User: The target is the putative pre-16S rRNA nuclease of Methylobacillus flagellatus: MPEPAASSRGCVLGFDFGEKRIGVAIGEHLLGIAHPLVTIDAEANDKRFAAIAGLIEEWQPEMLVVGLPSYLNGDEHALTQLCRKFARRLEGRFNLPVQLVDERLSSAEASQTLKQSGISGRKQKSVLDQVAAQHILQSYFDGLAS

The starting minibinder is: SIRGVAEIARNVLDVARSRHPELARLAERAYNVAMSMAESGVVTERGVEEAMRILEEAMKVVLSSPDDKIRELKSQVKLMIKKLREIREALRQ

This is the structural model for those sequences.
């Protein structure tokens, strides 16, 4: 049976997972352009997934994207394992397809990303988290064009 | 940011230009209002509310369109309205 033609079902939410904050971006396959959306500032899983449930109810995405950092040498970062767990929880909890975007990072780049998250005021860090999520989602869209 | 709203409006205009003349006109008007504020650096509640009124009308057009590609713009119009609402709230503080 073909899917109903609903415009809200064409959007995609992208996530930049962090242990303290989760950046969220939004876009859609039609335009292939990612935009920052919001930052979830919660460490407790219950609060994180409640906030994500609210976003999913509001935006009705057809699928989700999660960034997956990895070292250039192929070793998995501890954050990488947490990102995989986060993606599995999203899929299991919300029953939506989750696409991982493999972001190859050096150890210095991963440390710089975490340092930027802690460098300035909370509002500036929140914007940086959303921009990181935007980059992840944009990488997903750019990969589709190839 | 108000420049972010203008960018989204431009993307909506680009899709609508060949598919839905009324939506294209609404998106262009929203773009002009948002870009005027972005370029001047002066963001006013009146300007924000004008852009919101235009985009609320755009939402009605999007929701009623039989064209799947136009209906897929719903999230983009909603995003612009959300960002404008946040800007308005910031101006009132």
């Amino acid at each position: 049976m073909p899917e109903p033609a609903a415009s809200s079902r064409g959007c995609v939410l992208g996530f930049d997972f962090g242990e303290k904050r989760i950046g969220v971006a939004i876009g859609e396959h039609l335009l292939g352009i990612a935009h920052p959306l919001v930052t979830i500032d919660a460490e407790a899983n219950d609060k994180r997934f409640a906030a994500i449930a609210g976003l999913i109810e509001e935006w009705q995405p057809e699928m989700l994207v999660v960034g997956l950092p990895s070292y250039l040498n192929g070793d998995e970062h501890a954050l990488t394992q947490l990102c995989r767990k986060f993606a599995r929880r999203l899929e299991g909890r919300f029953n939506l397809p989750v696409q991982l975007v493999d972001e190859r990072l050096s150890s210095a780049e991963a440390s710089q990303t975490l340092k930027q998250s802690g460098i300035s005021g909370r509002k500036q860090k929140s914007v940086l988290d959303q921009v990181a999520a935007q980059h992840i989602l944009q990488s997903y869209f750019d990969g589709l064009a190839s | 940011s108000i420049r972010g709203v203008a960018e989204i409006a431009r993307n909506v205009l680009d899709v609508a230009r060949s598919r839905h003349p009324e939506l294209a006109r609404l998106a262009e008007r929203a773009y002009n209002v948002a870009m005027s504020m972005a370029e001047s650096g002066v963001v006013t509640e009146r300007g924000v509310e004008e852009a919101m009124r235009i985009l609320e009308e755009a939402m009605k057009v999007v929701l009623s369109s039989p064209d799947d590609k136009i209906r897929e713009l719903k999230s983009q119009v909603k995003l612009m309205i959300k960002k404008l609402r946040e800007i308005r709230e910031a101006l009132r503080q």

Where do they meet?

Reply: Binder helices 1 and 4 lie against the target's loop leucines L30 and L31, a strand surface including I26, H35 and L37, and helical E58 and W59. All structures and binding changes here are computed predictions, not laboratory measurements.

User: With the starting binder as the reference, what do D68F and K83M do?

Reply: Binder D68 has no stable partner, while K83 hydrogen-bonds to the backbone of target P36. Predicted binding is reduced, and the candidate has no reliable placement. Methionine cannot keep that bond, though either edit could be responsible.

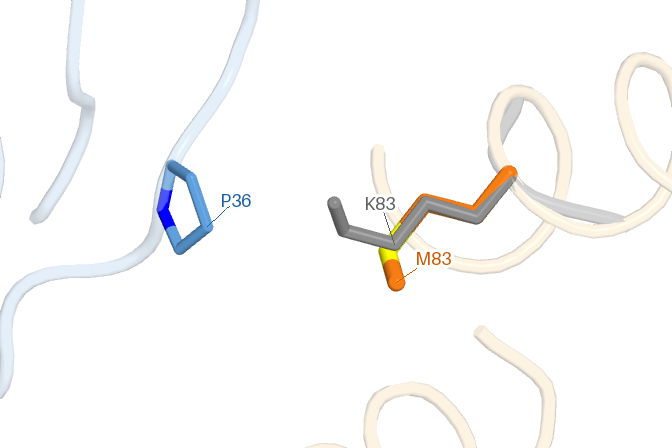
K83M overlaid on the reference pose near target P36, with the old side chain gray, the new orange and the target blue. The close-ups each come from a single predicted structure, whose polar contacts are dashed; a bond that most other predictions lack is treated as absent in the text.

User: What about G4S, S18T and E72Q?

Reply: Only E72 reaches the target, grazing its E28 and L30. This candidate scores above the start and becomes the reference. Q72 rests against target L30, while S4 and T18 make no lasting contact. Removing a negative charge near target E28 plausibly helps.

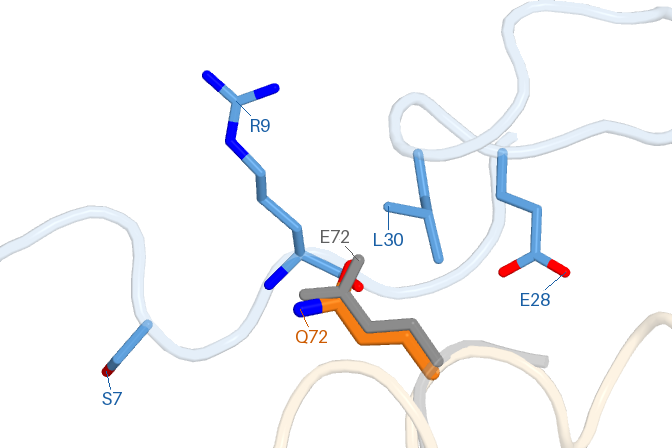
E72Q beside target S7, R9, E28 and L30.

User: And D68L, Q76N and K78F?

Reply: D68 brushes target S7, and Q76 lies against target E28 and L31. K78 hydrogen-bonds to the target's E58 backbone and leans on its W59. The predicted loss is large, with no dependable pose. Phenylalanine cannot donate lysine's bond, and the shorter asparagine may fall short of its partners.

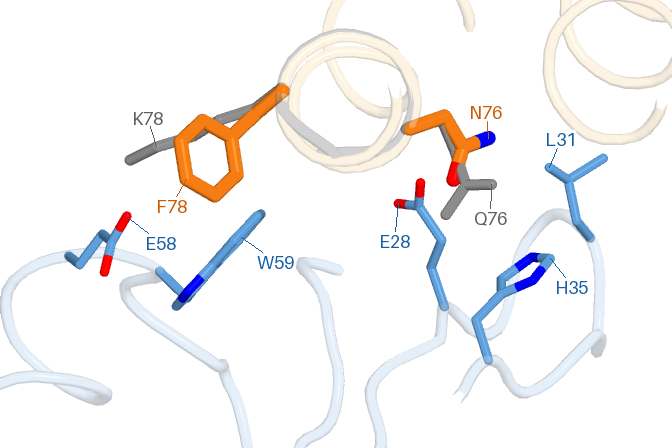
K78F and Q76N overlaid on the reference pose near target E28, L31, E58 and W59.

User: How do N11Q and D68E fare?

Reply: N11 touches target L31, and D68 skims target S7. The candidate scores below the reference. Yet Q11 meets target I33 and hydrogen-bonds to target H35, while E68 forms a salt bridge with target R9. These contacts do not explain the loss.

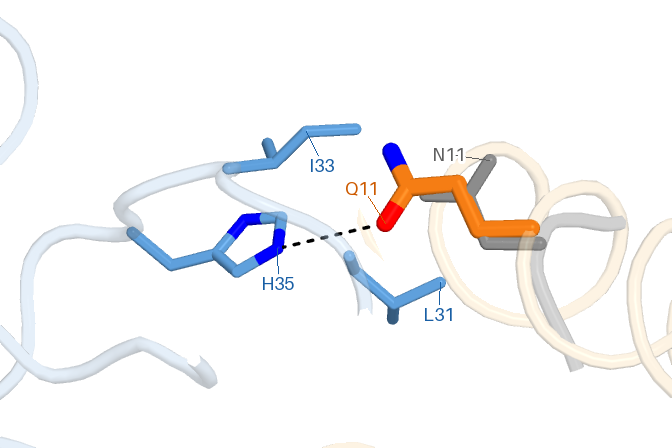
N11Q with target L31, I33 and H35.

User: What happens with Q72D, Q76Y and K78I?

Reply: Q72 contacts target L30, Q76 target E28 and L31, and K78 target E58 and W59. Predicted binding is sharply reduced, and the placement is uncertain. Likely liabilities are an acid returning near target E28 and the removal of lysine's hydrogen bond.

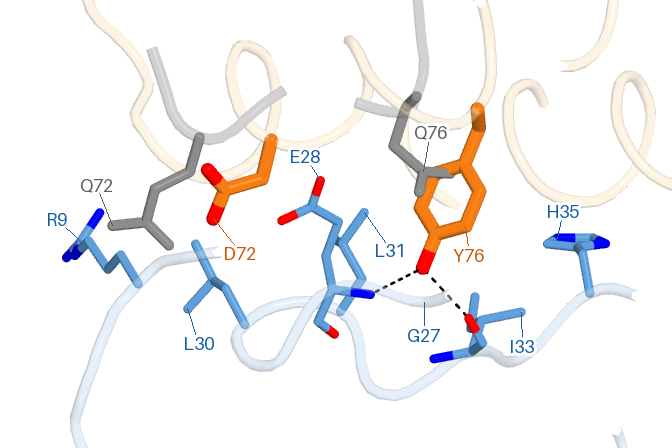
Q76Y and Q72D among target E28, L30, L31 and H35.

User: Suppose the edits are I8D, K69M and L73M?

Reply: I8 sits against target H35, while K69 and L73 both meet target L30. The result is a predicted loss. Both methionines keep that leucine, and M73 adds target L31, but D8 hardly reaches target H35, and binder K82 leaves target W59. Replacing a hydrophobic contact with a short, charged side chain may outweigh the added packing.

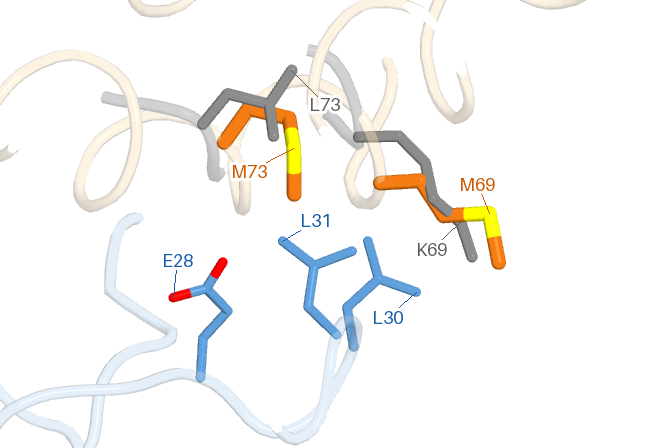
L73M and K69M near target E28, L30 and L31.

User: What of V15S, S75T and K78A?

Reply: V15 touches target L31, S75 nestles against target C11 and W59, and K78 spans target E58 and W59. This candidate scores far below the reference and cannot be placed reliably. Trimming V15 and K78 probably sacrifices packing and a hydrogen bond; threonine's own effect is unclear.

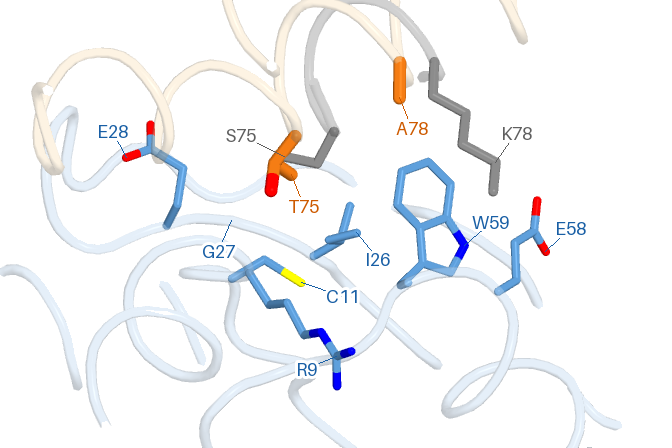
S75T and K78A with target C11, E58 and W59.

User: And V15I, Q72F and K78R?

Reply: V15 and Q72 meet the target's loop leucines, and K78 its E58 and W59. A large predicted loss follows, without a trustworthy pose. Arginine keeps the positive charge, so the added bulk at any of these positions may be the problem.

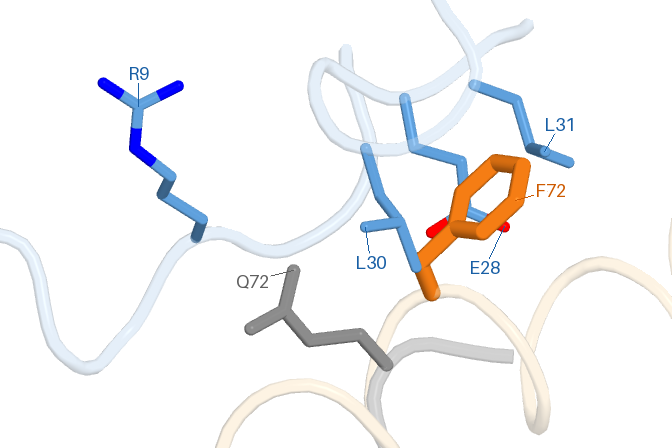
Q72F overlaid on the reference pose near target R9, E28, L30 and L31.

User: What do the reversions T18S and Q72E do?

Reply: T18 has no regular partner, and Q72 lies against target L30. Predicted binding is reduced. S18 makes no lasting contact, while E72 touches target R9 and L30 but brings its charge close to target E28. Repulsion is the likely cause, which supports E72Q as a source of the earlier gain.

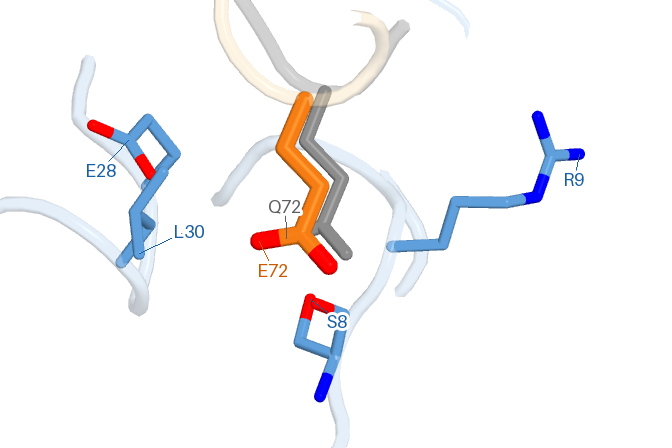
Q72E beside target S8, R9, E28 and L30.

User: How about K69Y and L79V?

Reply: K69 touches target L30, and L79 sits among target I26, H35 and W59. The candidate scores far below the reference, with its pose unresolved. Valine may be too short to fill that hydrophobic patch, although the tyrosine could also contribute.

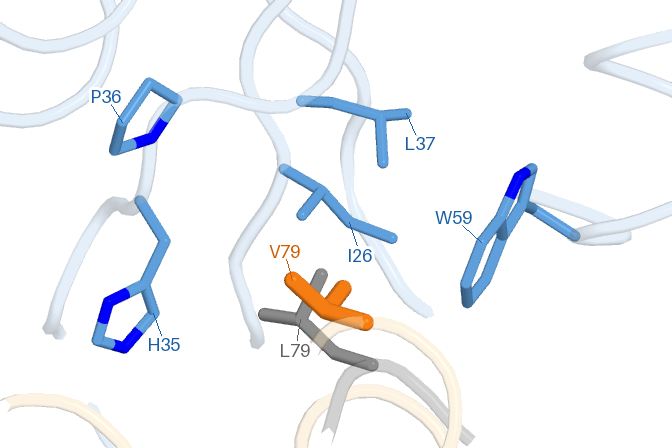
L79V among target I26, H35, L37 and W59.

User: What comes of N11H and K69R?

Reply: N11 and K69 rest on target L31 and L30, respectively. Predicted binding is greatly reduced. H11 contacts target L31 and I33, while R69 only grazes target P4 and L30. Looser packing on the loop may matter, but hardly explains so large a drop.

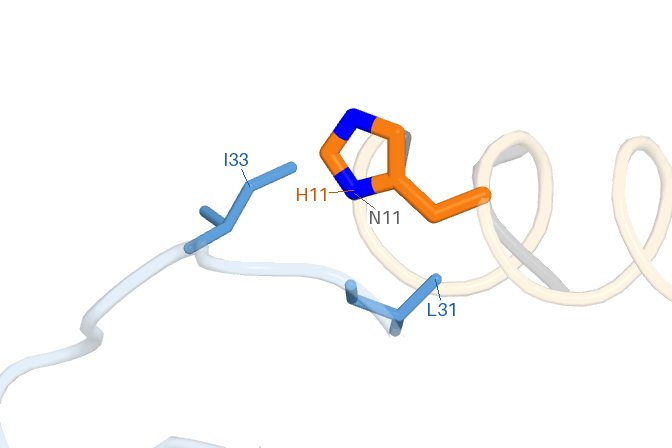
N11H with target L31 and I33.

User: And Q76N, K78E and L79K?

Reply: Q76 meets target E28 and L31, K78 target E58 and W59, and L79 the target's hydrophobic patch. The predicted loss is large, and no credible pose emerges. An acid beside target E58 and a charge buried in that patch are both probably costly.

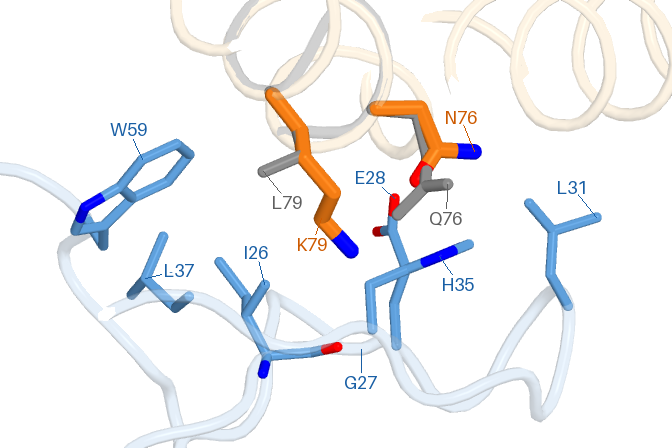
L79K and Q76N overlaid on the reference pose near target I26, E28, H35 and W59.

User: What about N11W, D68Y and Q72L?

Reply: N11 and Q72 contact the target's loop leucines, and D68 just reaches its S7. This candidate scores far below the reference. With no reliable placement, crowding by the two large aromatic side chains is only a guess.

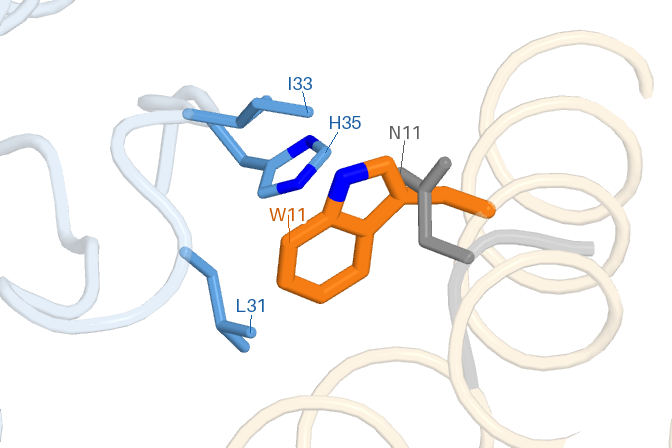
N11W near target L31, I33 and H35.

User: How does N11Q do alongside Q76M?

Reply: N11 and Q76 both touch target L31, and Q76 also meets target E28. Predicted binding is improved, making this the new reference. Q11 lies against the target's L31 and I33 and hydrogen-bonds to its H35, while M76 stretches across target G27, E28, L31 and H35. Binder D68 also gains target S8, and binder L73 gains target L31. Since N11Q scores below the reference when paired with D68E, methionine's flexible, nonpolar packing is the likelier driver, though neither edit is isolated.

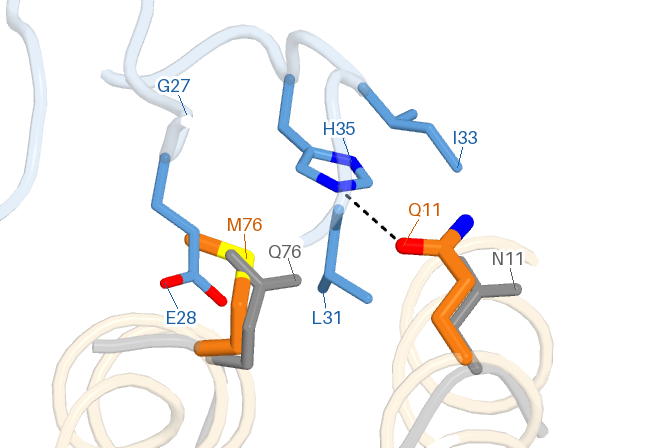
Q76M and N11Q with target G27, E28, L31, I33 and H35.

User: From there, what do Q11D, K69V and S75F do?

Reply: Q11 engages target L31, I33 and H35, K69 target L30, and S75 target C11 and W59. They give a predicted loss. V69 and F75 keep those partners, F75 adds target G10, and binder Q72 bonds to the backbone of target R9. However, D11 retains only its hydrogen bond, and binder D68, L73 and M76 each shed some packing, which may outweigh the additions.

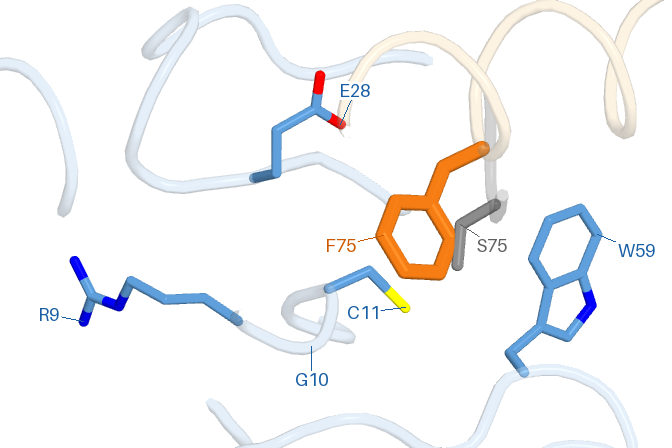
S75F beside target G10, C11 and W59.

User: And I8S with L73T?

Reply: I8 leans on target H35, and L73 on target L30 and L31. Predicted binding is greatly reduced. Neither new residue holds a contact, and although binder S75 picks up target E28, M76 and L79 lose some of their packing. Small polar side chains seem unable to replace these hydrophobic supports.

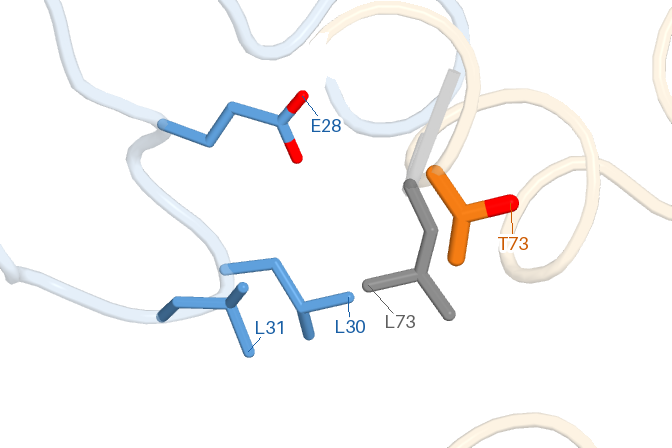
L73T near target E28, L30 and L31.

User: What happens with D68N, M76Y and K82V?

Reply: D68 now hydrogen-bonds to target S8, M76 covers target G27, E28, L31 and H35, and K82 lies along target L37 and W59. The candidate scores below the reference. Y76 keeps methionine's partners and bonds to the backbone of target E28 and I33, but N68 merely brushes target S7, and V82 misses target L37. Those losses may cancel any benefit from tyrosine, though nearby contacts shift too.

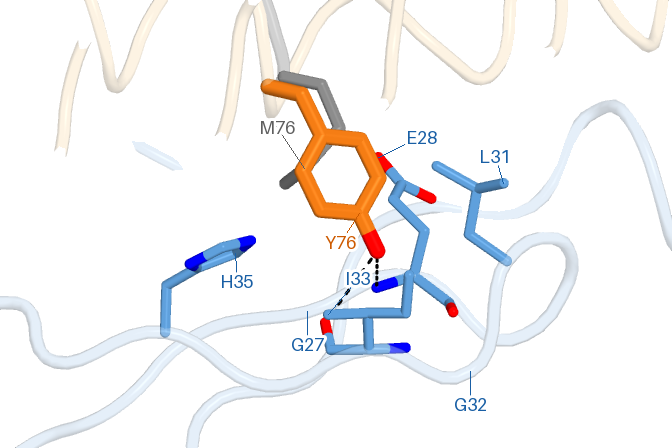
M76Y among target G27, E28, L31, I33 and H35.

User: Which design is best overall, and what does this target want?

Reply: The best carries G4S, N11Q, S18T, E72Q and Q76M, a large predicted gain over the start with a confidently modelled interface: SIRSVAEIARQVLDVARTRHPELARLAERAYNVAMSMAESGVVTERGVEEAMRILEEAMKVVLSSPDDKIRQLKSMVKLMIKKLREIREALRQ

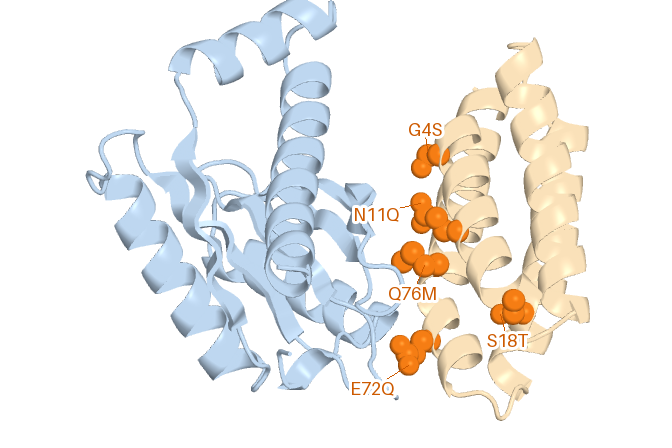
The final complex, with the target pale blue, the binder pale orange and side chains that differ from the start as orange spheres.

The predictions favor a hydrophobic center on the binder: L79 against target I26, H35 and W59, M76 spanning the target's E28, L31 and H35, L73 on its loop leucines, and I8 on its H35. Around that center, they favor neutral glutamines, at 11 to pack and hydrogen-bond, and at 72 to touch target L30 without repelling target E28. Lysines appear to suit the rim, where K78 and K83 bond to the target backbone and K69 and K82 supply packing. Every candidate replacing K78 scores far below its reference, though always with other edits present.

The predictions argue against acids near target E28 or E58, charge in the hydrophobic center, and shorter side chains at binder positions 8, 73 and 79. An added hydrogen bond or salt bridge does not by itself ensure a predicted gain.